Designing a minibinder for a Bacillales tetraphosphatase

A surface that mixes charged and greasy groups poses a chemical problem: a binder must cover the hydrophobic parts without leaving polar groups stranded, away from both water and a partner. The target here, a symmetrical bis(5'-nucleosyl)-tetraphosphatase from Bacillales, offers such a surface, with lysines, arginines and acids set among aromatic and aliphatic side chains.

The target sequence is: MNWLENREALLERVRAQMHEKRYRHTLGVAESARQLAVQYGEDPDKAELAGFLHDYCKCWPVDVMRDILIRHDLPEDLLSGEKELWHAFAGAIVIQTEMNITDPGIIQAVRYHTTGRPGMTLLEKIVCVADYIEPNRDFPGVKKIRKLAEQDLNQALVTAIGGTIQVLIEKKKTVYPLTLLAYNDLVSGLDA

The starting binder, 63 residues long, is: MSELQEMFEEMDFDDLLQAFMQFRYVVENDDGSGDSDDSPEDLREFREIFREFLQEDDGEDDQ

Computed backbone of the complex, before any changes:
């Protein structure tokens, strides 16, 4: 099934998974991902599809996501950690098994869009950044992050991931190890 | 309840993290340009919402 050639069916499937506000966010991420892909030299259709899919499981019941992660042997530190990370990993599994998505680039862009990882591809970076800057984000400061993303995708990611880590520390929440590794990798690349 | 408070009460934790990260970036990286479109009243209210978010204290016992 080629979802790029069957957009109406794709969006109907995606809309069915989530609340209206999350669906509007999802459409915004897909739009921003397409625009970033054009700007930074990625396949815009692929980026848009990854954007449509990135939050597929976001509104699913927590216990359903946990069962998926357990059945697929996801690491115990993920299962015992912050539940907010689960939808990305569960979504990467579900889009493969239930939507027959086979493109590894799209699967990895969904899987790592919340945590990041060392060695992110351009597509993964685009989806991560699109999630921060999409047009329906309307809280203080978003204009500055959008401007940074237009100028330097990697610097936008360092700023976004670094700032998220800072808020987690101030809140006395754990930082998932993969997110710290992603930050360190991105920062090292700026110096190169 | 203000529109800003209402917006934040509907956000999940991930969305709250993004909102607070971007607010922190604006406040700490003001380059002196004065180009912020955010009203001073909204920024003050947002700072209080952020403080309350940070001050959720599981370690203190209020008997």
């Amino acid at each position: 099934m080629n979802w790029l050639e069957n957009r109406e069916a794709l969006l109907e499937r995606v809309r069915a998974q989530m609340h209206e506000k999350r669906y509007r966010h999802t459409l915004g991420v897909a739009e921003s991902a397409r625009q970033l892909a054009v700007q930074y030299g990625e396949d815009p259709d692929k980026a848009e599809l990854a954007g449509f899919l990135h939050d597929y499981c976001k509104c699913w019941p927590v216990d359903v996501m946990r069962d998926i992660l357990i059945r697929h042997d996801l690491p115990e530190d993920l299962l015992s950690g912050e539940k907010e990370l689960w939808h990305a990993f569960a979504g990467a599994i579900v889009i493969q098994t239930e939507m027959n998505i086979t493109d590894p680039g799209i699967i990895q862009a969904v899987r790592y869009h919340t945590t990041g990882r060392p060695g992110m591809t351009l597509l993964e970076k685009i989806v991560c950044v699109a999630d921060y800057i999409e047009p329906n984000r309307d809280f203080p400061g978003v204009k500055k992050i959008r401007k940074l993303a237009e100028q330097d995708l990697n610097q936008a990611l360092v700023t976004a991931i670094g700032g998220t880590i800072q808020v987690l520390i101030e809140k006395k929440k754990t930082v998932y190890p993969l997110t710290l590794l992603a930050y360190n990798d991105l920062v090292s690349g700026l110096d190169a | 309840m203000s529109e800003l408070q209402e917006m934040f009460e509907e956000m999940d934790f991930d969305d709250l993290l993004q909102a607070f990260m971007q607010f922190r970036y604006v406040v700490e990286n003001d380059d002196g340009s004065g180009d912020s479109d955010d009203s001073p009243e909204d920024l003050r209210e947002f700072r209080e919402i952020f403080r309350e978010f940070l001050q959720e204290d599981d370690g203190e016992d209020d008997q």

All structures and binding changes described here are computed predictions, not measurements. Each round mutates the working design, meaning the best one so far, and is judged against it.

The binder's Asp14, in helix 2, forms a salt bridge with target Lys58 and lies against Glu84. Is predicted binding impaired by Asp14 to Leu? Not at all; it is enhanced, and the mutation enters the working design. Leucine gives up the salt bridge but packs against the target's Glu84 and Thr114. Added packing, and the removal of an acid from beside another acid, probably outweigh the lost ion pair.

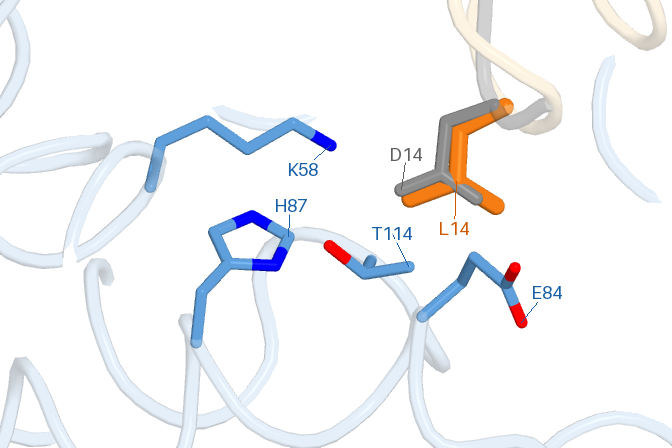
Asp14 to Leu near target Lys58, Glu84 and Thr114, with the old side chain gray, the new one orange and target residues blue. In every panel, a dashed line is a polar contact in that particular model; a bond that most other predictions lack is treated as absent in the text.

In binder helix 3, Phe53 rests on target Lys171 and makes a backbone hydrogen bond to it, while Leu54 touches Glu170 and Lys171. Does binding get worse or better with Phe53 to His and Leu54 to Ile? Much worse, most likely, so the pair is dropped. No reliable bound arrangement emerges. Histidine is more polar and isoleucine branches closer to the backbone, so either could spoil the packing along the lysine.

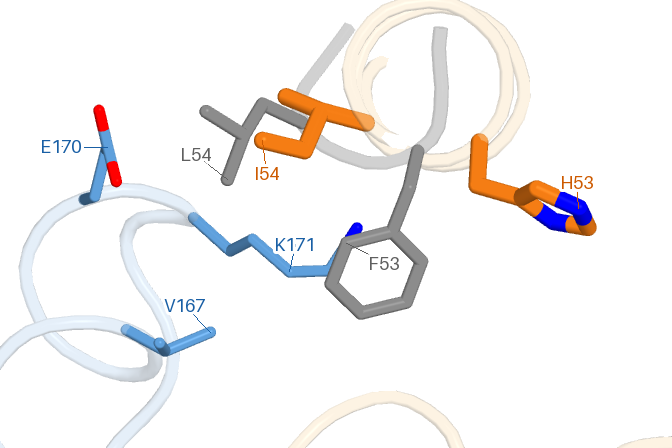
Phe53 to His and Leu54 to Ile, with target Val167, Glu170 and Lys171.

Val26, in binder helix 2, contacts the target's Gly141 and Lys144. Is modelled binding preserved, improved or reduced following Val26 to Leu? Improved, and the leucine is kept. It retains both contacts and reaches target Pro140, which also gains a backbone hydrogen bond with the binder's Phe23. The longer side chain seems to seat the helix more snugly against this loop.

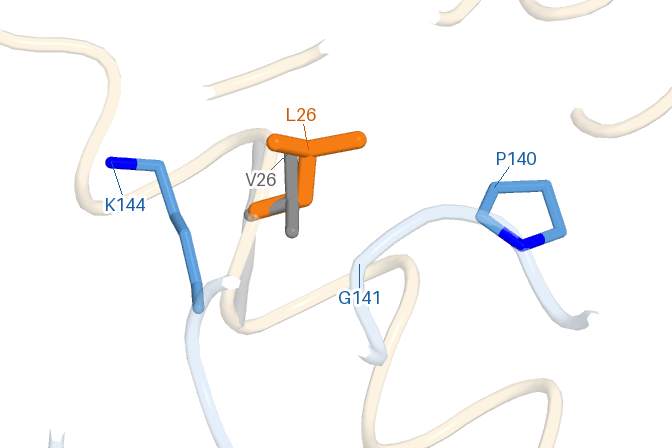
Val26 to Leu, with target Pro140, Gly141 and Lys144.

In the same helix, Gln18 packs against target Tyr132 and hydrogen-bonds to Arg137. The binder's Gln22 bonds to the backbones of target Tyr132 and Val142 and touches Gly141, Val142 and Ile145. Is complex formation predicted to be favoured or disfavoured by Gln18 to Trp with Gln22 to Asn? Disfavoured, and neither is kept.

Tryptophan lies against Tyr132 and Arg137 without the hydrogen bond, and asparagine reaches only Phe139 and Gly141. The binder's Met7 gains contact with target Phe139, but its Met21 loses Tyr132 and its Phe23 loses the bond to Pro140. Extra bulk at 18, shorter reach at 22, or both may unsettle the helix.

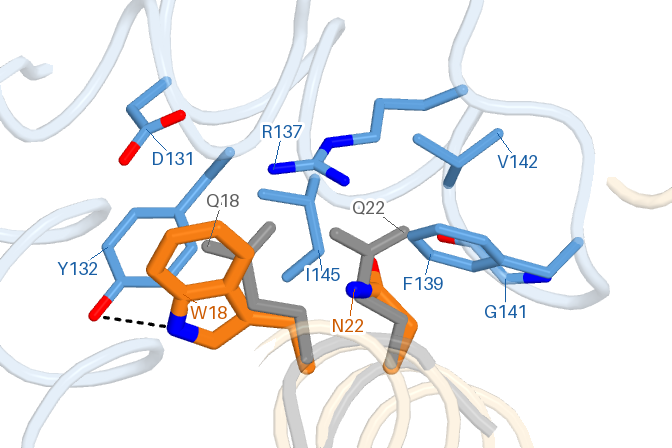
Gln18 to Trp and Gln22 to Asn, with target Tyr132, Arg137, Phe139, Gly141, Val142 and Ile145.

Tyr25, in binder helix 2, lies against the target's Lys144, Ile145 and Thr159. In what direction, if any, would Tyr25 to Asp move predicted binding? Sharply downward, so tyrosine stays. The variant cannot be placed on the target with confidence. Although an acid might seem a good partner for lysine, this spot probably needs a large side chain to cover its nonpolar surface.

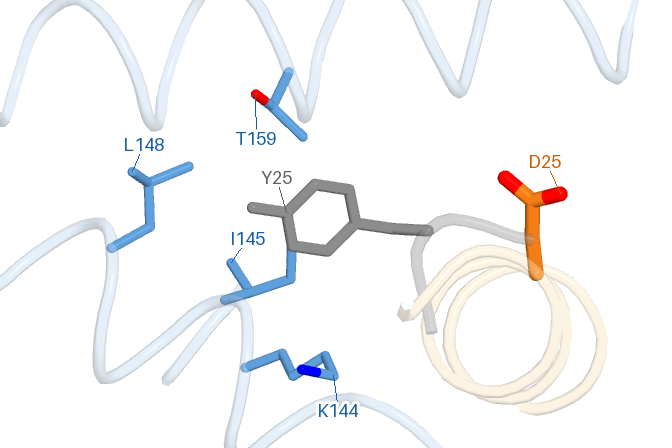
Tyr25 to Asp, with target Lys144, Ile145, Leu148 and Thr159.

Asp38, in the loop after binder helix 2, touches target Pro140. Is modelled binding impaired by Asp38 to Tyr? Yes, severely, and the mutation is set aside. The complex has no trustworthy geometry. Aromatic rings often pack well on proline, and the old contact does not explain the loss.

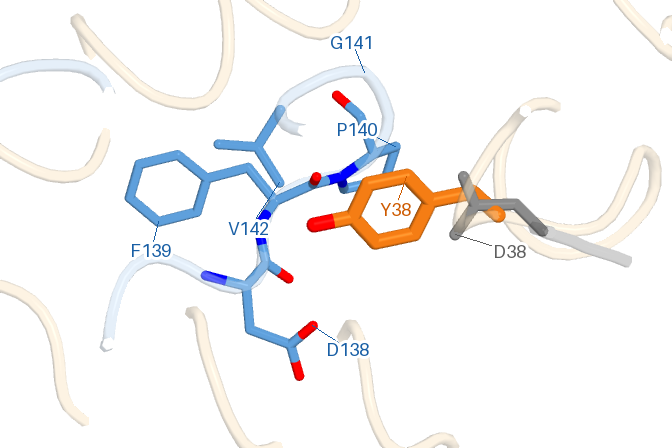
Asp38 to Tyr, with target Asp138, Phe139, Pro140 and Gly141.

Asp15, in binder helix 2, forms salt bridges with the target's Arg22 and Arg137. Does binding get worse or better with Asp15 to Glu? Most likely neither, and the working design is unchanged. Glutamate makes both bridges, which suggests that the flexible arginines can accommodate an acid one carbon longer.

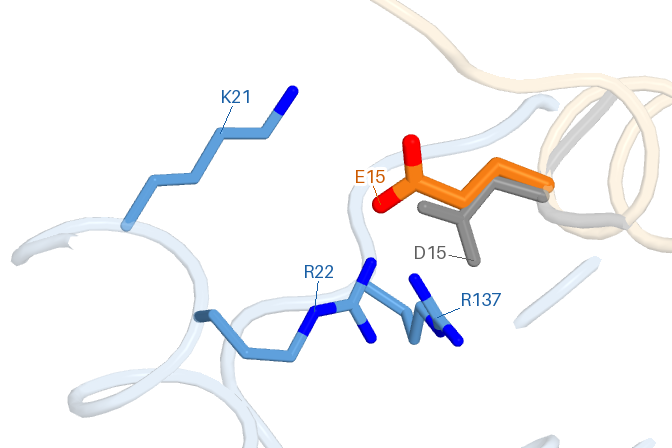
Asp15 to Glu, with target Lys21, Arg22 and Arg137.

The binder's loop residue Asp38 touches target Pro140, and its Asp58, in helix 4, forms a salt bridge with target Lys173. Is predicted binding preserved, improved or reduced following Asp38 to Tyr together with Asp58 to Asn? Improved, and both are carried forward.

Tyrosine packs on the target's Phe139 and Pro140 and hydrogen-bonds to Asp138, including its backbone. Asparagine loses the salt bridge and only grazes Lys171 and Lys172. Since the tyrosine alone fares so badly, its effect appears to depend on position 58, though these faint contacts do not show why. The asparagine is untested alone.

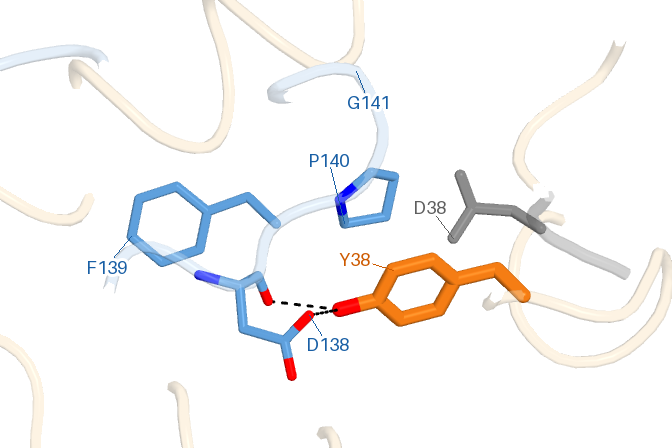
Asp38 to Tyr, with target Asp138, Phe139, Pro140 and Gly141.

The binder's Asp15 still pairs with target Arg22 and Arg137. Is the modelled complex favoured or disfavoured by Asp15 to Asn? Strongly disfavoured, so aspartate remains. No dependable binding mode is found. Asparagine is nearly the same size but neutral, and given that glutamate is tolerated, negative charge looks like the requirement.

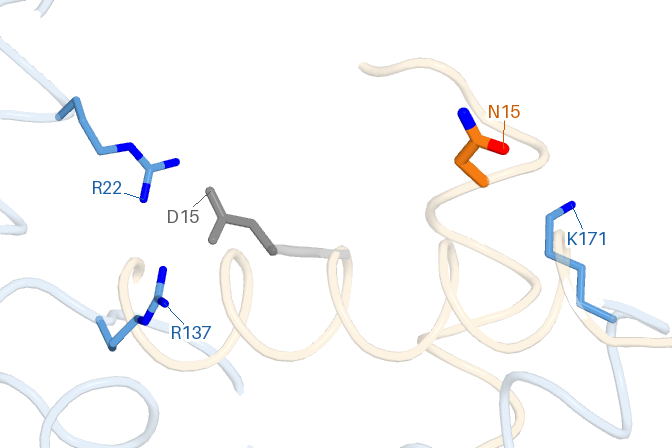
Asp15 to Asn, with target Arg22 and Arg137.

Arg24, in binder helix 2, forms a salt bridge with target Glu170, and Phe46, in helix 3, packs on target Pro140. Which way, if any, would Arg24 to Tyr with Phe46 to Ile move predicted binding? Far downward, and both are discarded. The binder's placement becomes uncertain. Losing the ion pair or the ring against the proline could each be responsible.

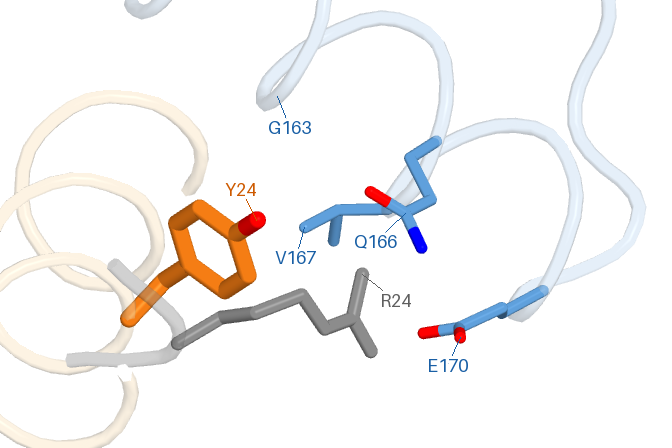
Arg24 to Tyr, with target Gly163, Gln166, Val167 and Glu170.

The binder's Gln18 contacts target Tyr132 and hydrogen-bonds to Arg137, while Glu56, in the loop after helix 3, makes a backbone hydrogen bond to target Lys171. Is predicted binding impaired by Gln18 to Thr with Glu56 to Asn? Yes, heavily, and the working design stands. There is no convincing complex to inspect. Threonine may be too short to reach the arginine, but the change at 56 could also contribute.

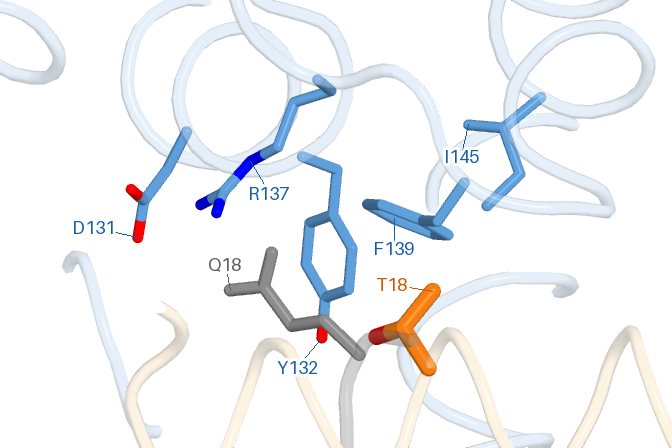
Gln18 to Thr, with target Asp131, Tyr132, Arg137 and Phe139.

With the binder's Gln18 still against target Tyr132 and bonded to Arg137, does binding get worse or better with Gln18 to Glu alone? Much worse, most likely, so glutamine is retained. The variant finds no well-defined position. Glutamate has similar reach and might pair with the arginine, but it cannot donate a hydrogen bond and brings negative charge near target Asp131. The neutral amide seems suited to lying between opposite charges.

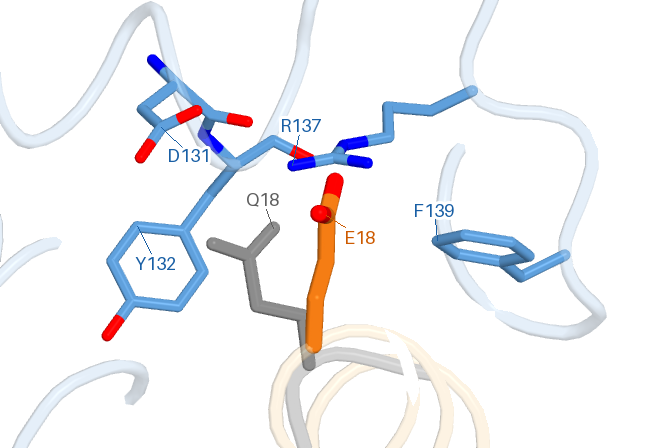
Gln18 to Glu, with target Asp131, Tyr132, Arg137 and Phe139.

In binder helix 2, Leu17 packs against the target's Thr164, Val167 and Leu168, and Ala19 against Phe139. Is modelled binding preserved, improved or reduced following Leu17 to Lys and Ala19 to Arg? Greatly reduced, and the pair is rejected. No credible bound structure results. Both mutations put a long, charged side chain against nonpolar surface, probably at a high cost in lost hydration, though their effects cannot be separated.

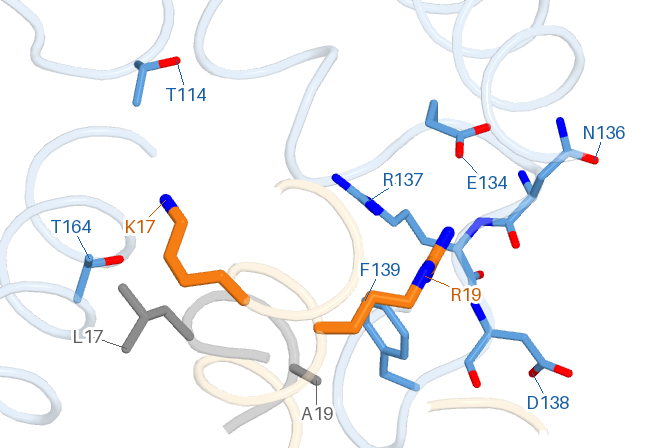
Leu17 to Lys and Ala19 to Arg, with target Arg137, Asp138, Phe139 and Thr164.

The binder's Gln22 now hydrogen-bonds to the backbone of target Tyr132 and touches Gly141, Val142 and Ile145, while Phe50, in helix 3, rests on target Val167. Is complex formation predicted to be favoured or disfavoured by Gln22 to Met with Phe50 to Tyr? Favoured, and both join the working design.

Methionine gives up the hydrogen bond and packs against Tyr132, Phe139, Gly141 and Val142. The new tyrosine stays on Val167 and adds a hydrogen bond to target Glu170, although the binder's Phe23 loses its packing on Pro140. The gain could come from either mutation. Taken with the earlier asparagine, the result suggests that reach matters more than polarity at 22.

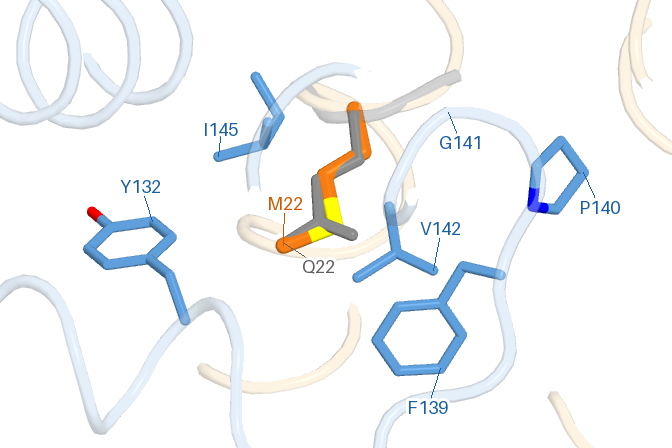
Gln22 to Met, with target Tyr132, Phe139, Gly141, Val142 and Ile145.

In binder helix 2, Ala19 touches target Phe139, and Tyr25 covers Lys144, Ile145 and Thr159. In what direction, if any, would Ala19 to Glu with Tyr25 to Thr move predicted binding? Steeply downward, so neither is adopted. The complex cannot be modelled with confidence. A charge beside the phenylalanine and a small residue in place of the ring are both plausible causes, and each echoes an earlier round.

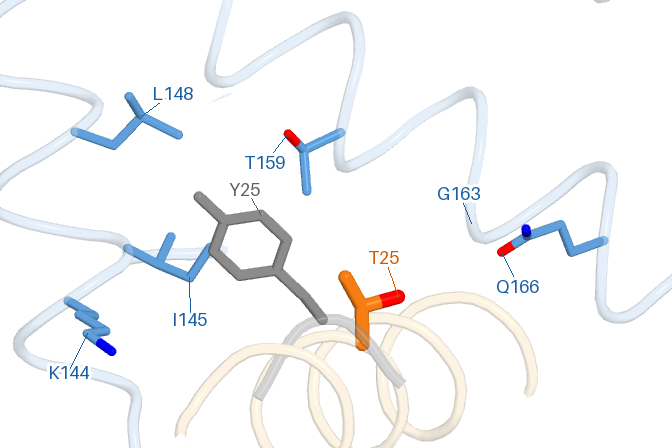
Tyr25 to Thr, with target Lys144, Ile145, Leu148 and Thr159.

In the updated working design, the binder's Asp15 again bridges target Arg22 and Arg137. Is modelled binding impaired by Asp15 to Asn in this setting? Yes, drastically, and the acid stays. Once more there is no reliable placement, so the changes at 22 and 50 apparently cannot make up for the missing charge.

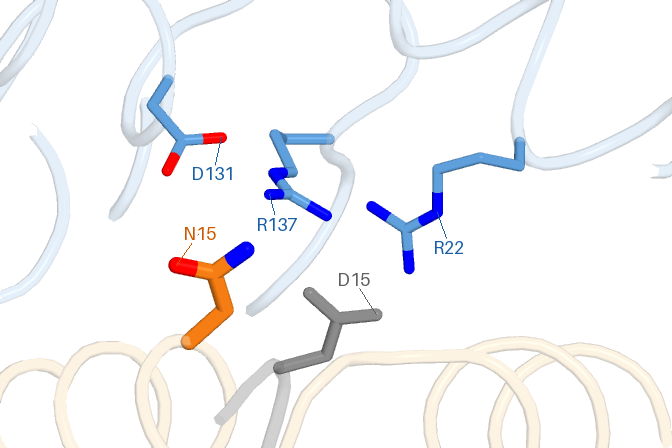
Asp15 to Asn, with target Arg22, Asp131 and Arg137.

Starting from the same two salt bridges, does binding get worse or better with Asp15 to Glu? Most likely neither, and aspartate is kept. This time glutamate pairs only with target Arg22. The binder's Asn29 gains a backbone hydrogen bond to target Lys144, while its Met7 loses contact with Phe139 and its Gln18 loses a hydrogen bond to Asp131. Keeping the charge seems to matter more than the exact pairing.

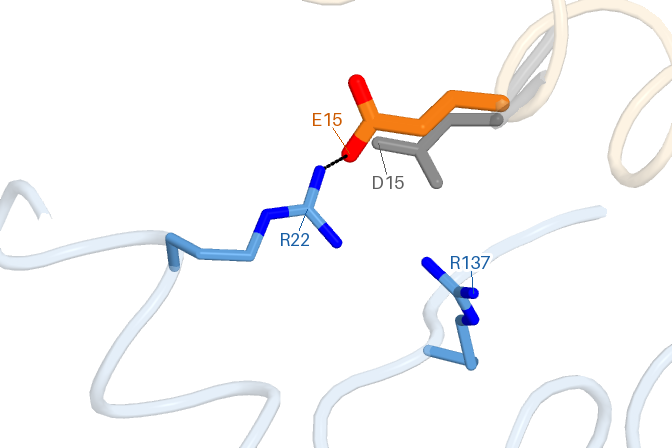
Asp15 to Glu, with target Arg22 and Arg137.

Glu28, in binder helix 2, only brushes target Gln166, and Leu54, in helix 3, packs against target Glu170 and Lys171. Is predicted binding preserved, improved or reduced following Glu28 to Leu and Leu54 to Tyr? Reduced by a wide margin, and both are dropped. The bound arrangement is left in doubt. Tyrosine may fit poorly where leucine sits, but an effect from position 28 cannot be excluded.

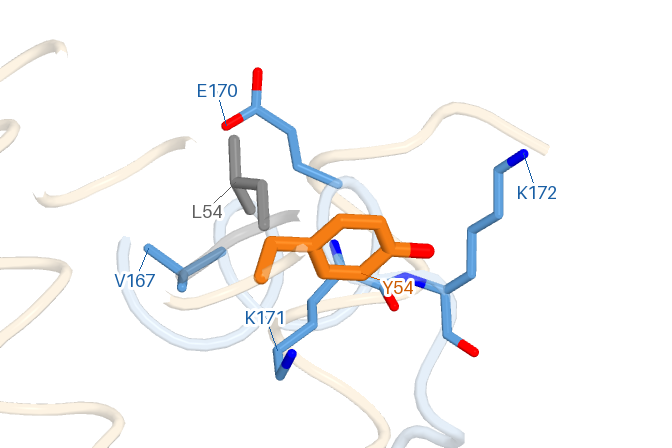
Leu54 to Tyr, with target Val167, Glu170, Lys171 and Lys172.

The best design overall carries Asp14 to Leu, Gln22 to Met, Val26 to Leu, Asp38 to Tyr, Phe50 to Tyr and Asp58 to Asn. It is predicted to bind far better than the starting binder, with a confidently modelled interface in which its Asn58 now hydrogen-bonds to target Lys171.

Its sequence is: MSELQEMFEEMDFLDLLQAFMMFRYLVENDDGSGDSDYSPEDLREFREIYREFLQEDNGEDDQ

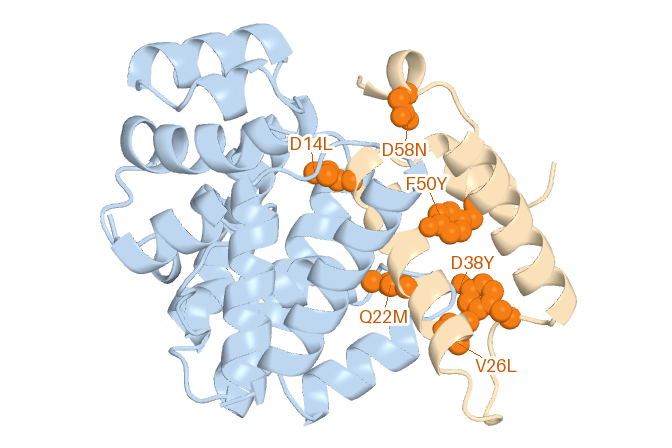
The whole final complex, with the target pale blue, the binder pale orange and the side chains that differ from the start as orange spheres.

The predictions favour a binder whose helix 2 carries the interface with mostly hydrophobic side chains. Leucine suits position 14, by target Glu84 and Thr114, and position 26, by Pro140, while Tyr25 covers Lys144 and Ile145. The binder's Leu17, Ala19 and Met22 line other nonpolar patches, though the evidence for them comes from paired mutations. The polar preferences are specific: an acid at 15 for the target's arginines, and glutamine at 18 between target Asp131 and Arg137.

Around this core, the predictions favour Tyr38 on the target's Pro140 loop when accompanied by Asn58, and Tyr50, as tested with Met22, against target Val167 and Glu170. With less certainty, they support keeping the binder's Arg24, Phe46, Phe53 and Leu54. They argue against neutralising position 15, replacing Gln18, shrinking Tyr25 or putting charges at 17 and 19.